Reshaping a nanobody against a bacterial nucleoside phosphorylase

An aspartate on a loop of bacterial pyrimidine/purine nucleoside phosphorylase offers a negative charge beside an exposed stretch of strand. This enzyme is our target, and our binder is a nanobody of 113 residues. All structures and binding outcomes here are computed, and none has been measured.

Target sequence: MSEPTSTYANVTLDPRANVYFDGKCVSHNFHLADGTRKSAGVILPATLNFGTVAPEVMELHSGACRVRLAGGEDWTSYGAGDSFSVPGDSSFDIEVTEAVSYVCHYG

Starting nanobody: DVQLQASGGGSVQAGGSLRLSCVASQNLNSFDNMGWYRQVPGSQRERVALIQGRTTEYAGSVEGRFTISRDNAKNSIYLQMNNLKPEDSAVYYCRAVGGPSYWGQGTQVTVSS

The predicted pose of the binder on its target:
Amino acid sequence: MSEPTSTYANVTLDPRANVYFDGKCVSHNFHLADGTRKSAGVILPATLNFGTVAPEVMELHSGACRVRLAGGEDWTSYGAGDSFSVPGDSSFDIEVTEAVSYVCHYG
Amino acid sequence: DVQLQASGGGSVQAGGSLRLSCVASQNLNSFDNMGWYRQVPGSQRERVALIQGRTTEYAGSVEGRFTISRDNAKNSIYLQMNNLKPEDSAVYYCRAVGGPSYWGQGTQVTVSS
């Protein structure tokens, strides 16, 4: 049985990509019909630090990584079908071992 | 690697104004979010102003008194602080976030009653 995947219909996609960390992370912002902003992207194998302003939920659709939130020492492993939450005004470290596809939810 | 240089702090009487500047070592076009934060000793940093594209947000304690702005040609963001109060005294830090996140070193603002 294949795992369920999210699909998004009737969205406004910004065709200009966000390119971070010399290409290790690439994403596109999109908006739902009600104006809600999200982003979809890929993180290639690397260890990176991301900052947040709004709280974020990182919803993973493929790949393998582990994540350590700012102020903590513990790494937690995640893969397809998993999500993790990051507080606003914070950061997280992510160690990607298999390229990750994700949707980021803000707010 | 981006470096942020904050300046413009100083001492001022209550009711006065200051303008903080934050200059980046490279252009800021790839940074979705830029903001000003402040911290008093013994407390956590608090966000006082945020600019994201054309949208701005402010902490309730500074709304109507502070204005954040951005000048991409000068790789800079600013915080205009009017009608300053003693409780606005803090070290002010600028921050840029665009995947990676960078902080400036801070500039002291002291408001005397």

Numbering runs sequentially along each chain. The aspartate is target D89, which takes a hydrogen bond from binder Y37 and a salt bridge from binder R47, both framework residues. R47 also hydrogen-bonds to the backbone of target V53, a residue flanked by binder N33 and L50. In CDR3, R95 bonds to the backbone of target T52 and S90, V97 rests on target G51 and V53, G99 pairs backbone to backbone with target G51, and P100 lies against target Y20 and F21. Each trial alters the best design so far, which we call the template.

1. How would you categorise D32→L/G98→V/S101→L: does it enhance affinity, reduce it or leave it alone? It greatly reduces predicted affinity. In the template, D32 of CDR1 has no steady partner, while G98 and S101 of CDR3 only graze target Y20 and G51, respectively. With three hydrophobic replacements, the nanobody cannot be placed reliably on the target. Added bulk may crowd CDR3, but we cannot single out one replacement.

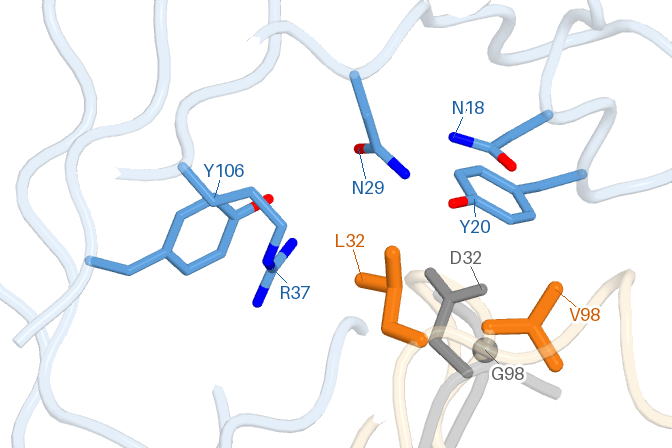
D32→L and G98→V near target N18, Y20 and R37, with old side chains gray, new ones orange and target residues blue. These views use one predicted model apiece and draw its polar contacts as dashes; a bond that most other predictions lack is treated as absent in the text.

2. May I ask whether R95→P is bad news for binding? Yes, the prediction is very bad news. Binder R95, at the base of CDR3, hydrogen-bonds to the backbone of target T52 and S90. Proline has neither the reach nor the donors to do that, and it constrains its own backbone too. Either could explain why no convincing complex emerges.

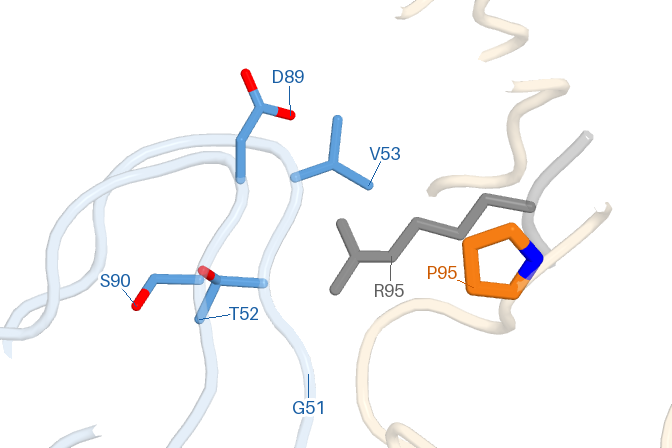
R95→P with target T52, D89 and S90.

3. Does G98→L/G99→V/S101→I damage binding to the target? It does; modelled binding suffers severely. Binder G98 and S101 make only glancing contacts, but G99 forms the backbone hydrogen bond with target G51. The variant finds no dependable binding position. Three branched side chains plausibly keep the loop from approaching the target strand, though their separate effects are unknown.

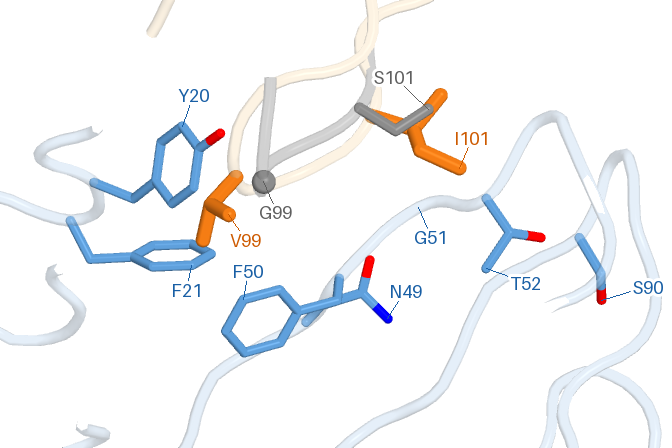
G99→V and S101→I, laid onto the template's pose, near target Y20, F21, F50 and G51.

4. What verdict describes the consequence of M34→I/V97→I/P100→G? Decline, and the predicted decline is large. Binder M34 in CDR1 has no regular contact with the target, whereas V97 covers target G51 and V53, and P100 meets target Y20 and F21. The variant's placement is uncertain. Internal packing, interface shape and loop flexibility may all change together, so the blame stays undivided.

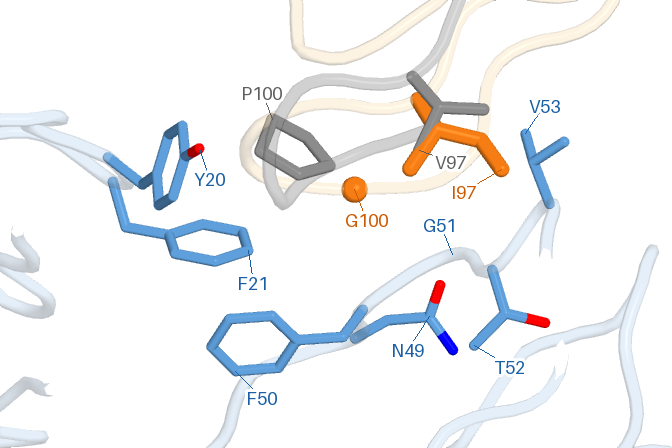
P100→G and V97→I, superimposed on the template's pose, with target Y20, F21, G51 and V53.

5. Where does S101→P belong: affinity-enhancing, affinity-reducing or neutral? It is computed to be affinity-reducing. Binder S101 merely brushes target G51, yet proline here leaves the complex without a trustworthy arrangement. So faint a contact hardly explains the loss. Proline's ring restricts the backbone and removes an amide hydrogen, which may disturb the shape of CDR3.

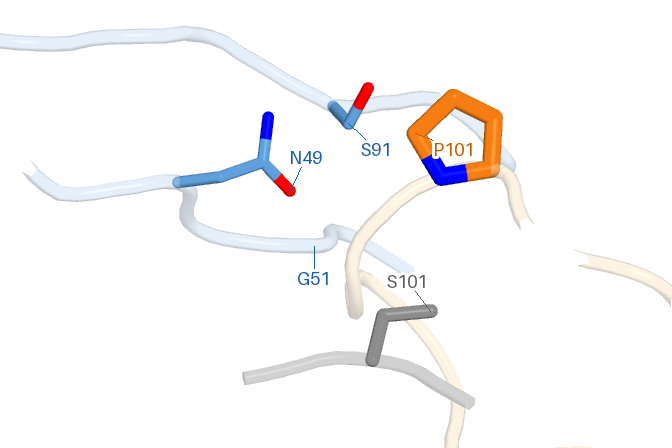
S101→P, laid onto the template's pose, beside target N49, G51 and S91.

6. Would you say V97→L is bad news for the binder? Yes, predicted binding is weaker. Leucine keeps valine's contacts with target G51 and V53 and adds target T52, but binder R95 loses its hydrogen bond to the backbone of target S90. The longer side chain seems to gain packing at a neighbour's expense, which is why we look beyond the replaced residue.

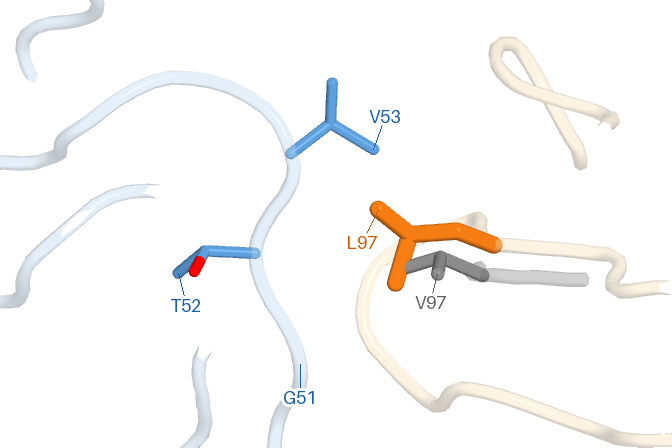
V97→L against target G51, T52 and V53.

7. In your assessment, does N33→Y harm binding? It doesn't; predicted binding improves. At this CDR1 position, tyrosine keeps asparagine's contact with target V53 and adds a hydrogen bond to target R37. Its ring suits a hydrophobic neighbour, while its hydroxyl can reach a more distant polar one. That apparently outweighs two lost contacts, binder V97 with target V53 and binder P100 with target Y20. The template now carries Y33.

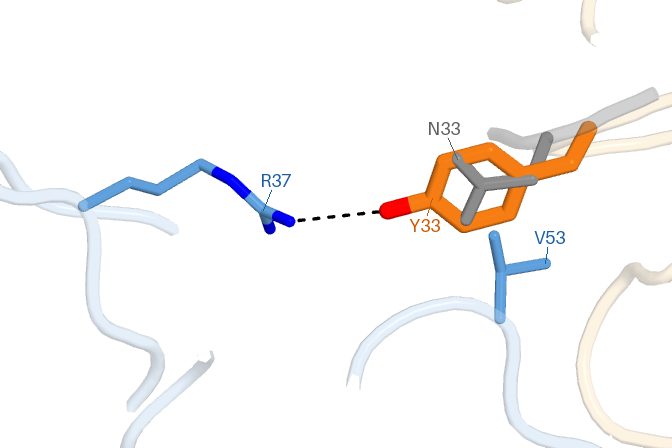
N33→Y with target R37 and V53.

8. Can you sum up V97→P? Decline, a steep one in the model. In the new template, binder V97 still sits against target G51. With proline, no reliable docking is found. The two residues are similar in size, so the likelier trouble is the constraint that proline puts on the backbone between binder R95 and G99.

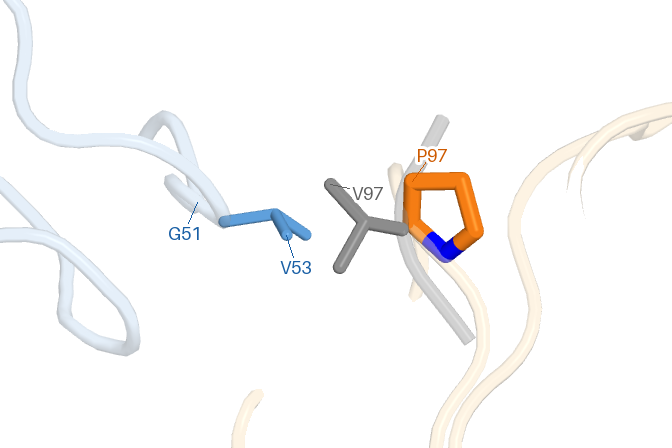
V97→P, overlaid on the template's pose, near target G51 and V53.

9. Does G99→M raise affinity, lower it or make no difference? It lowers expected affinity sharply. Binder G99 bonds through its backbone to target G51, and the methionine variant has no well-defined place on the target. Methionine has the same backbone groups, but glycine allows close approaches and unusual turns, and this bond may depend on that freedom.

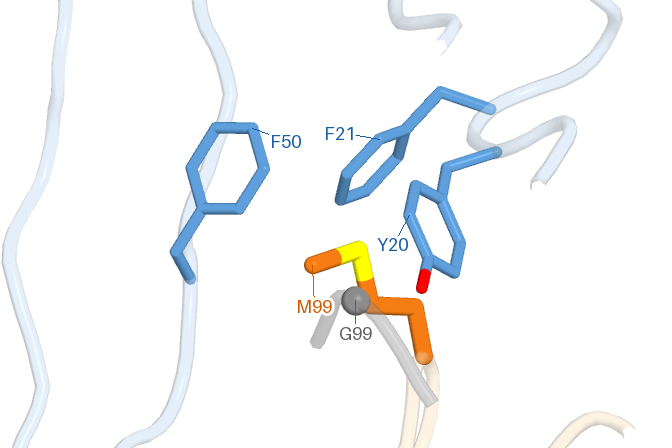
G99→M among target Y20, F21 and F50.

10. If I may ask, is G98→L/G99→D/P100→A bad news? Yes, computed binding is far worse. These CDR3 residues supply a light touch on target Y20, the backbone bond to target G51 and packing against target F21. After the replacements, we have no credible complex to inspect. Losing G99 is a reasonable suspect given trial 9, but this trial does not isolate it.

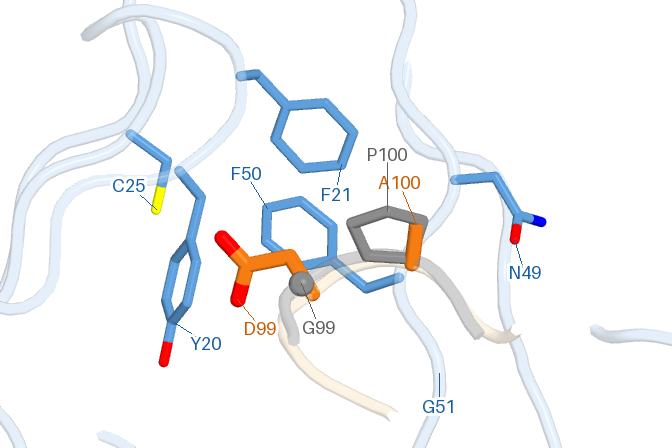
G99→D and P100→A, laid onto the template's pose, with target Y20, F21, F50 and G51.

11. Is binding damaged by G98→S? It isn't; the model favors the serine. Binder residue 98 only skims target Y20 both before and after, so the contacts do not explain the gain. A small polar side chain might steady the loop without crowding it, though that is conjecture. S98 joins Y33 in the template.

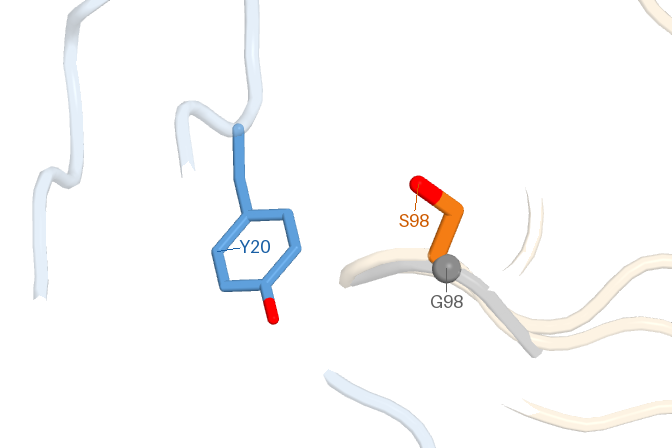
G98→S beside target Y20.

12. Which verdict fits R95→K? Decline, and by a wide predicted margin. Lysine keeps the positive charge, yet the variant cannot be positioned with confidence. The binder's arginine ends in a flat group with several hydrogen-bond donors, and it engages the backbone of both target T52 and S90. Lysine is shorter and ends in one amino group, which suggests that reach and geometry matter beyond charge.

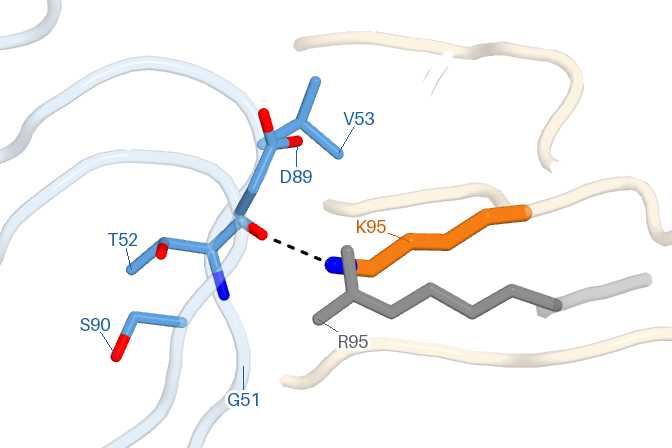
R95→K with target T52, D89 and S90.

13. How should we class D32→M/L50→V/R95→D: enhancing, reducing or neutral? Strongly reducing, by prediction, and the nanobody sits differently. In the current template, binder D32 lies against target Y20 and hydrogen-bonds to it; methionine instead meets target Y20, F21 and F50. Shortening binder L50 in CDR2 leaves little contact with target V53, and D95 has no steady partner where arginine made two backbone bonds. Target D89 may also repel the new acid. The added aromatic contacts apparently cannot make up for the combined losses.

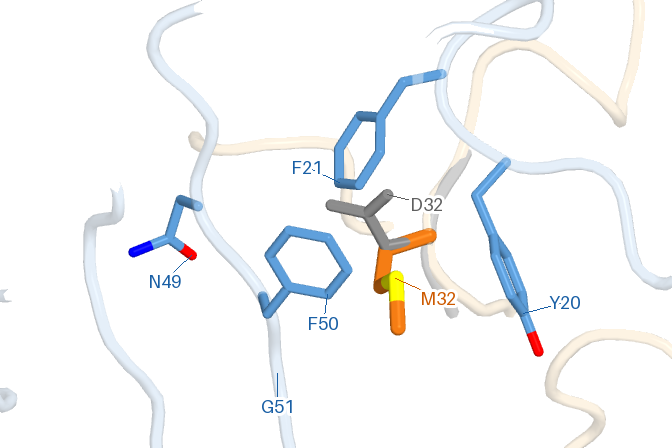
D32→M near target Y20, F21 and F50, with the old binder laid onto the new pose.

14. Might D32→N/R95→T/V97→S be bad news for binding? Yes, it is predicted to bind far less well, again in a different orientation. Binder residue 32 trades target Y20 for contact with target F21 and a hydrogen bond to the backbone of target G51. Binder T95 and S97 make no lasting contacts, so arginine's bonds and valine's packing are gone. These small polar side chains probably fall short of the strand, though we cannot apportion the loss.

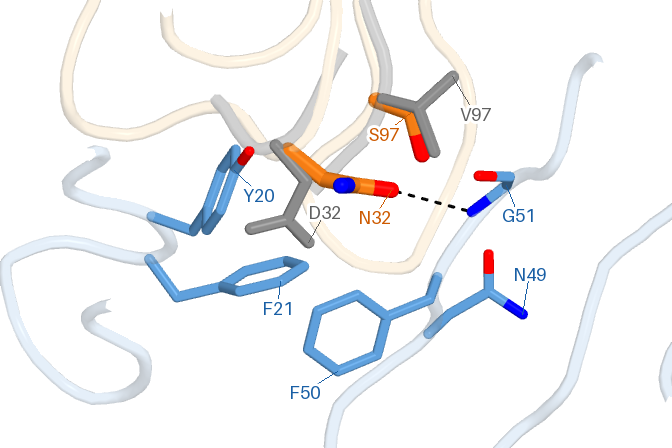
D32→N and V97→S near target Y20, F21 and G51, with the old binder superimposed on the new pose.

15. Do you judge that Q52→R damages binding? It doesn't; predicted binding stays about the same. Binder Q52 in CDR2 scarcely reaches target R37. Arginine packs against that residue but brings two positive charges close together, and the two effects may cancel. The template keeps its glutamine.

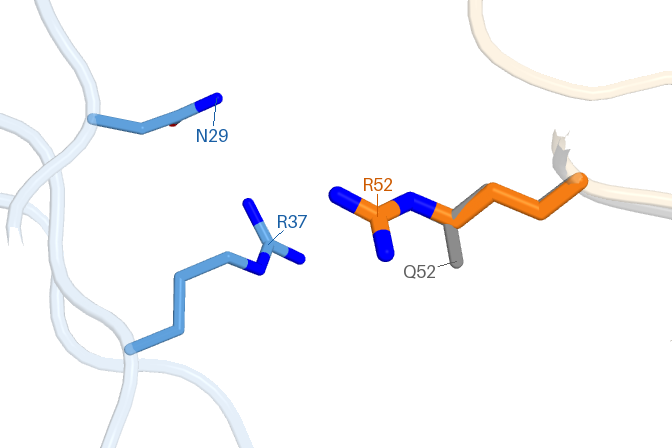
Q52→R with target N29 and R37.

16. What follows from V97→F? Decline, computed to be severe. Binder V97 fits against target G51, while the phenylalanine variant has no convincing bound position. Because glycine has no side chain, the valine is resting on the target's backbone, where an aromatic ring may simply lack room. That reading agrees with the milder setback from leucine.

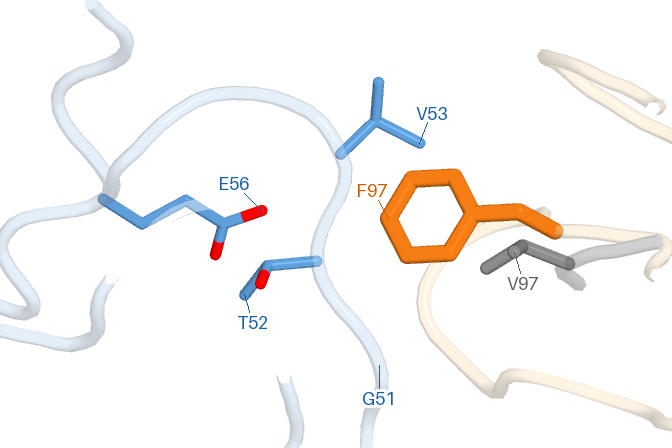
V97→F near target G51, T52, V53 and E56.

17. Which category suits N29→D/P100→G/S101→G: enhancing, reducing or neutral? It enhances predicted affinity. Binder residue 29 in CDR1 has no steady target contact in either form. Where P100 leans on target F21, G100 lightly touches target F21, N49, F50 and G51. Binder residue 101 still grazes target G51, and V97 loses its packing there. These contacts do not account for the gain, although a more flexible loop might follow the strand better. P100→G also appears in the unsuccessful trial 4, so no single replacement earns the credit. All three are kept.

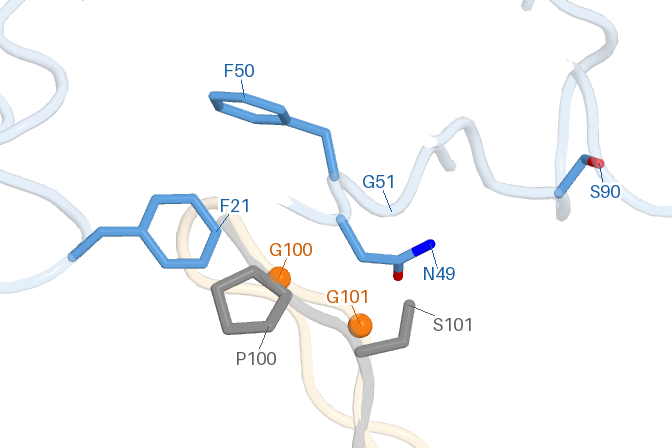
P100→G and S101→G with target F21, N49, F50 and G51.

The best design overall is N29→D/N33→Y/G98→S/P100→G/S101→G. It is predicted to bind far better than the starting nanobody, and its interface is modelled with confidence.

Final nanobody: DVQLQASGGGSVQAGGSLRLSCVASQNLDSFDYMGWYRQVPGSQRERVALIQGRTTEYAGSVEGRFTISRDNAKNSIYLQMNNLKPEDSAVYYCRAVSGGGYWGQGTQVTVSS

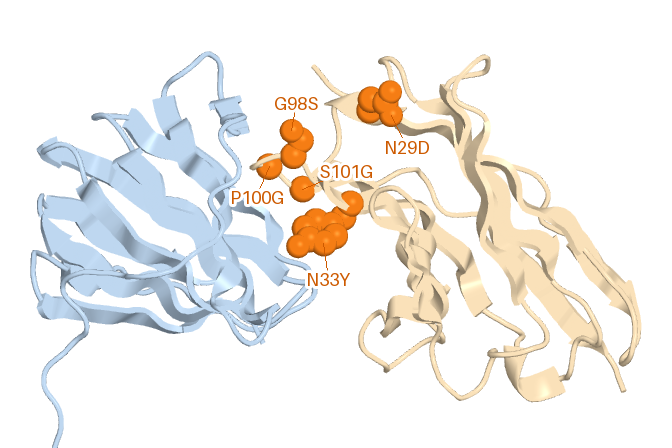
The whole final complex, with the target pale blue, the binder pale orange and side chains that differ from the start as orange spheres.

What, then, does this target want from a binder? The predictions favor hydrogen bonds to its exposed backbone: arginine at binder position 95 for target T52 and S90, and glycine at 99 for target G51. They also favor tyrosine at 33, spanning target V53 and R37. In the final model, binder D32 bonds to target Y20, hydrophobic L50 covers target V53, and Y37 and R47 hold target D89, although none of these four binder residues is tested alone.

Within CDR3, the predictions prefer a compact valine at 97 and small residues after it, with serine at 98 and, as part of a combined change, glycines at 100 and 101. They argue against replacing R95 even with lysine, putting proline at 95, 97 or 101, and adding bulk at 97 or 99. Where extra packing comes with the loss of R95's backbone hydrogen bonds, expected binding is weaker.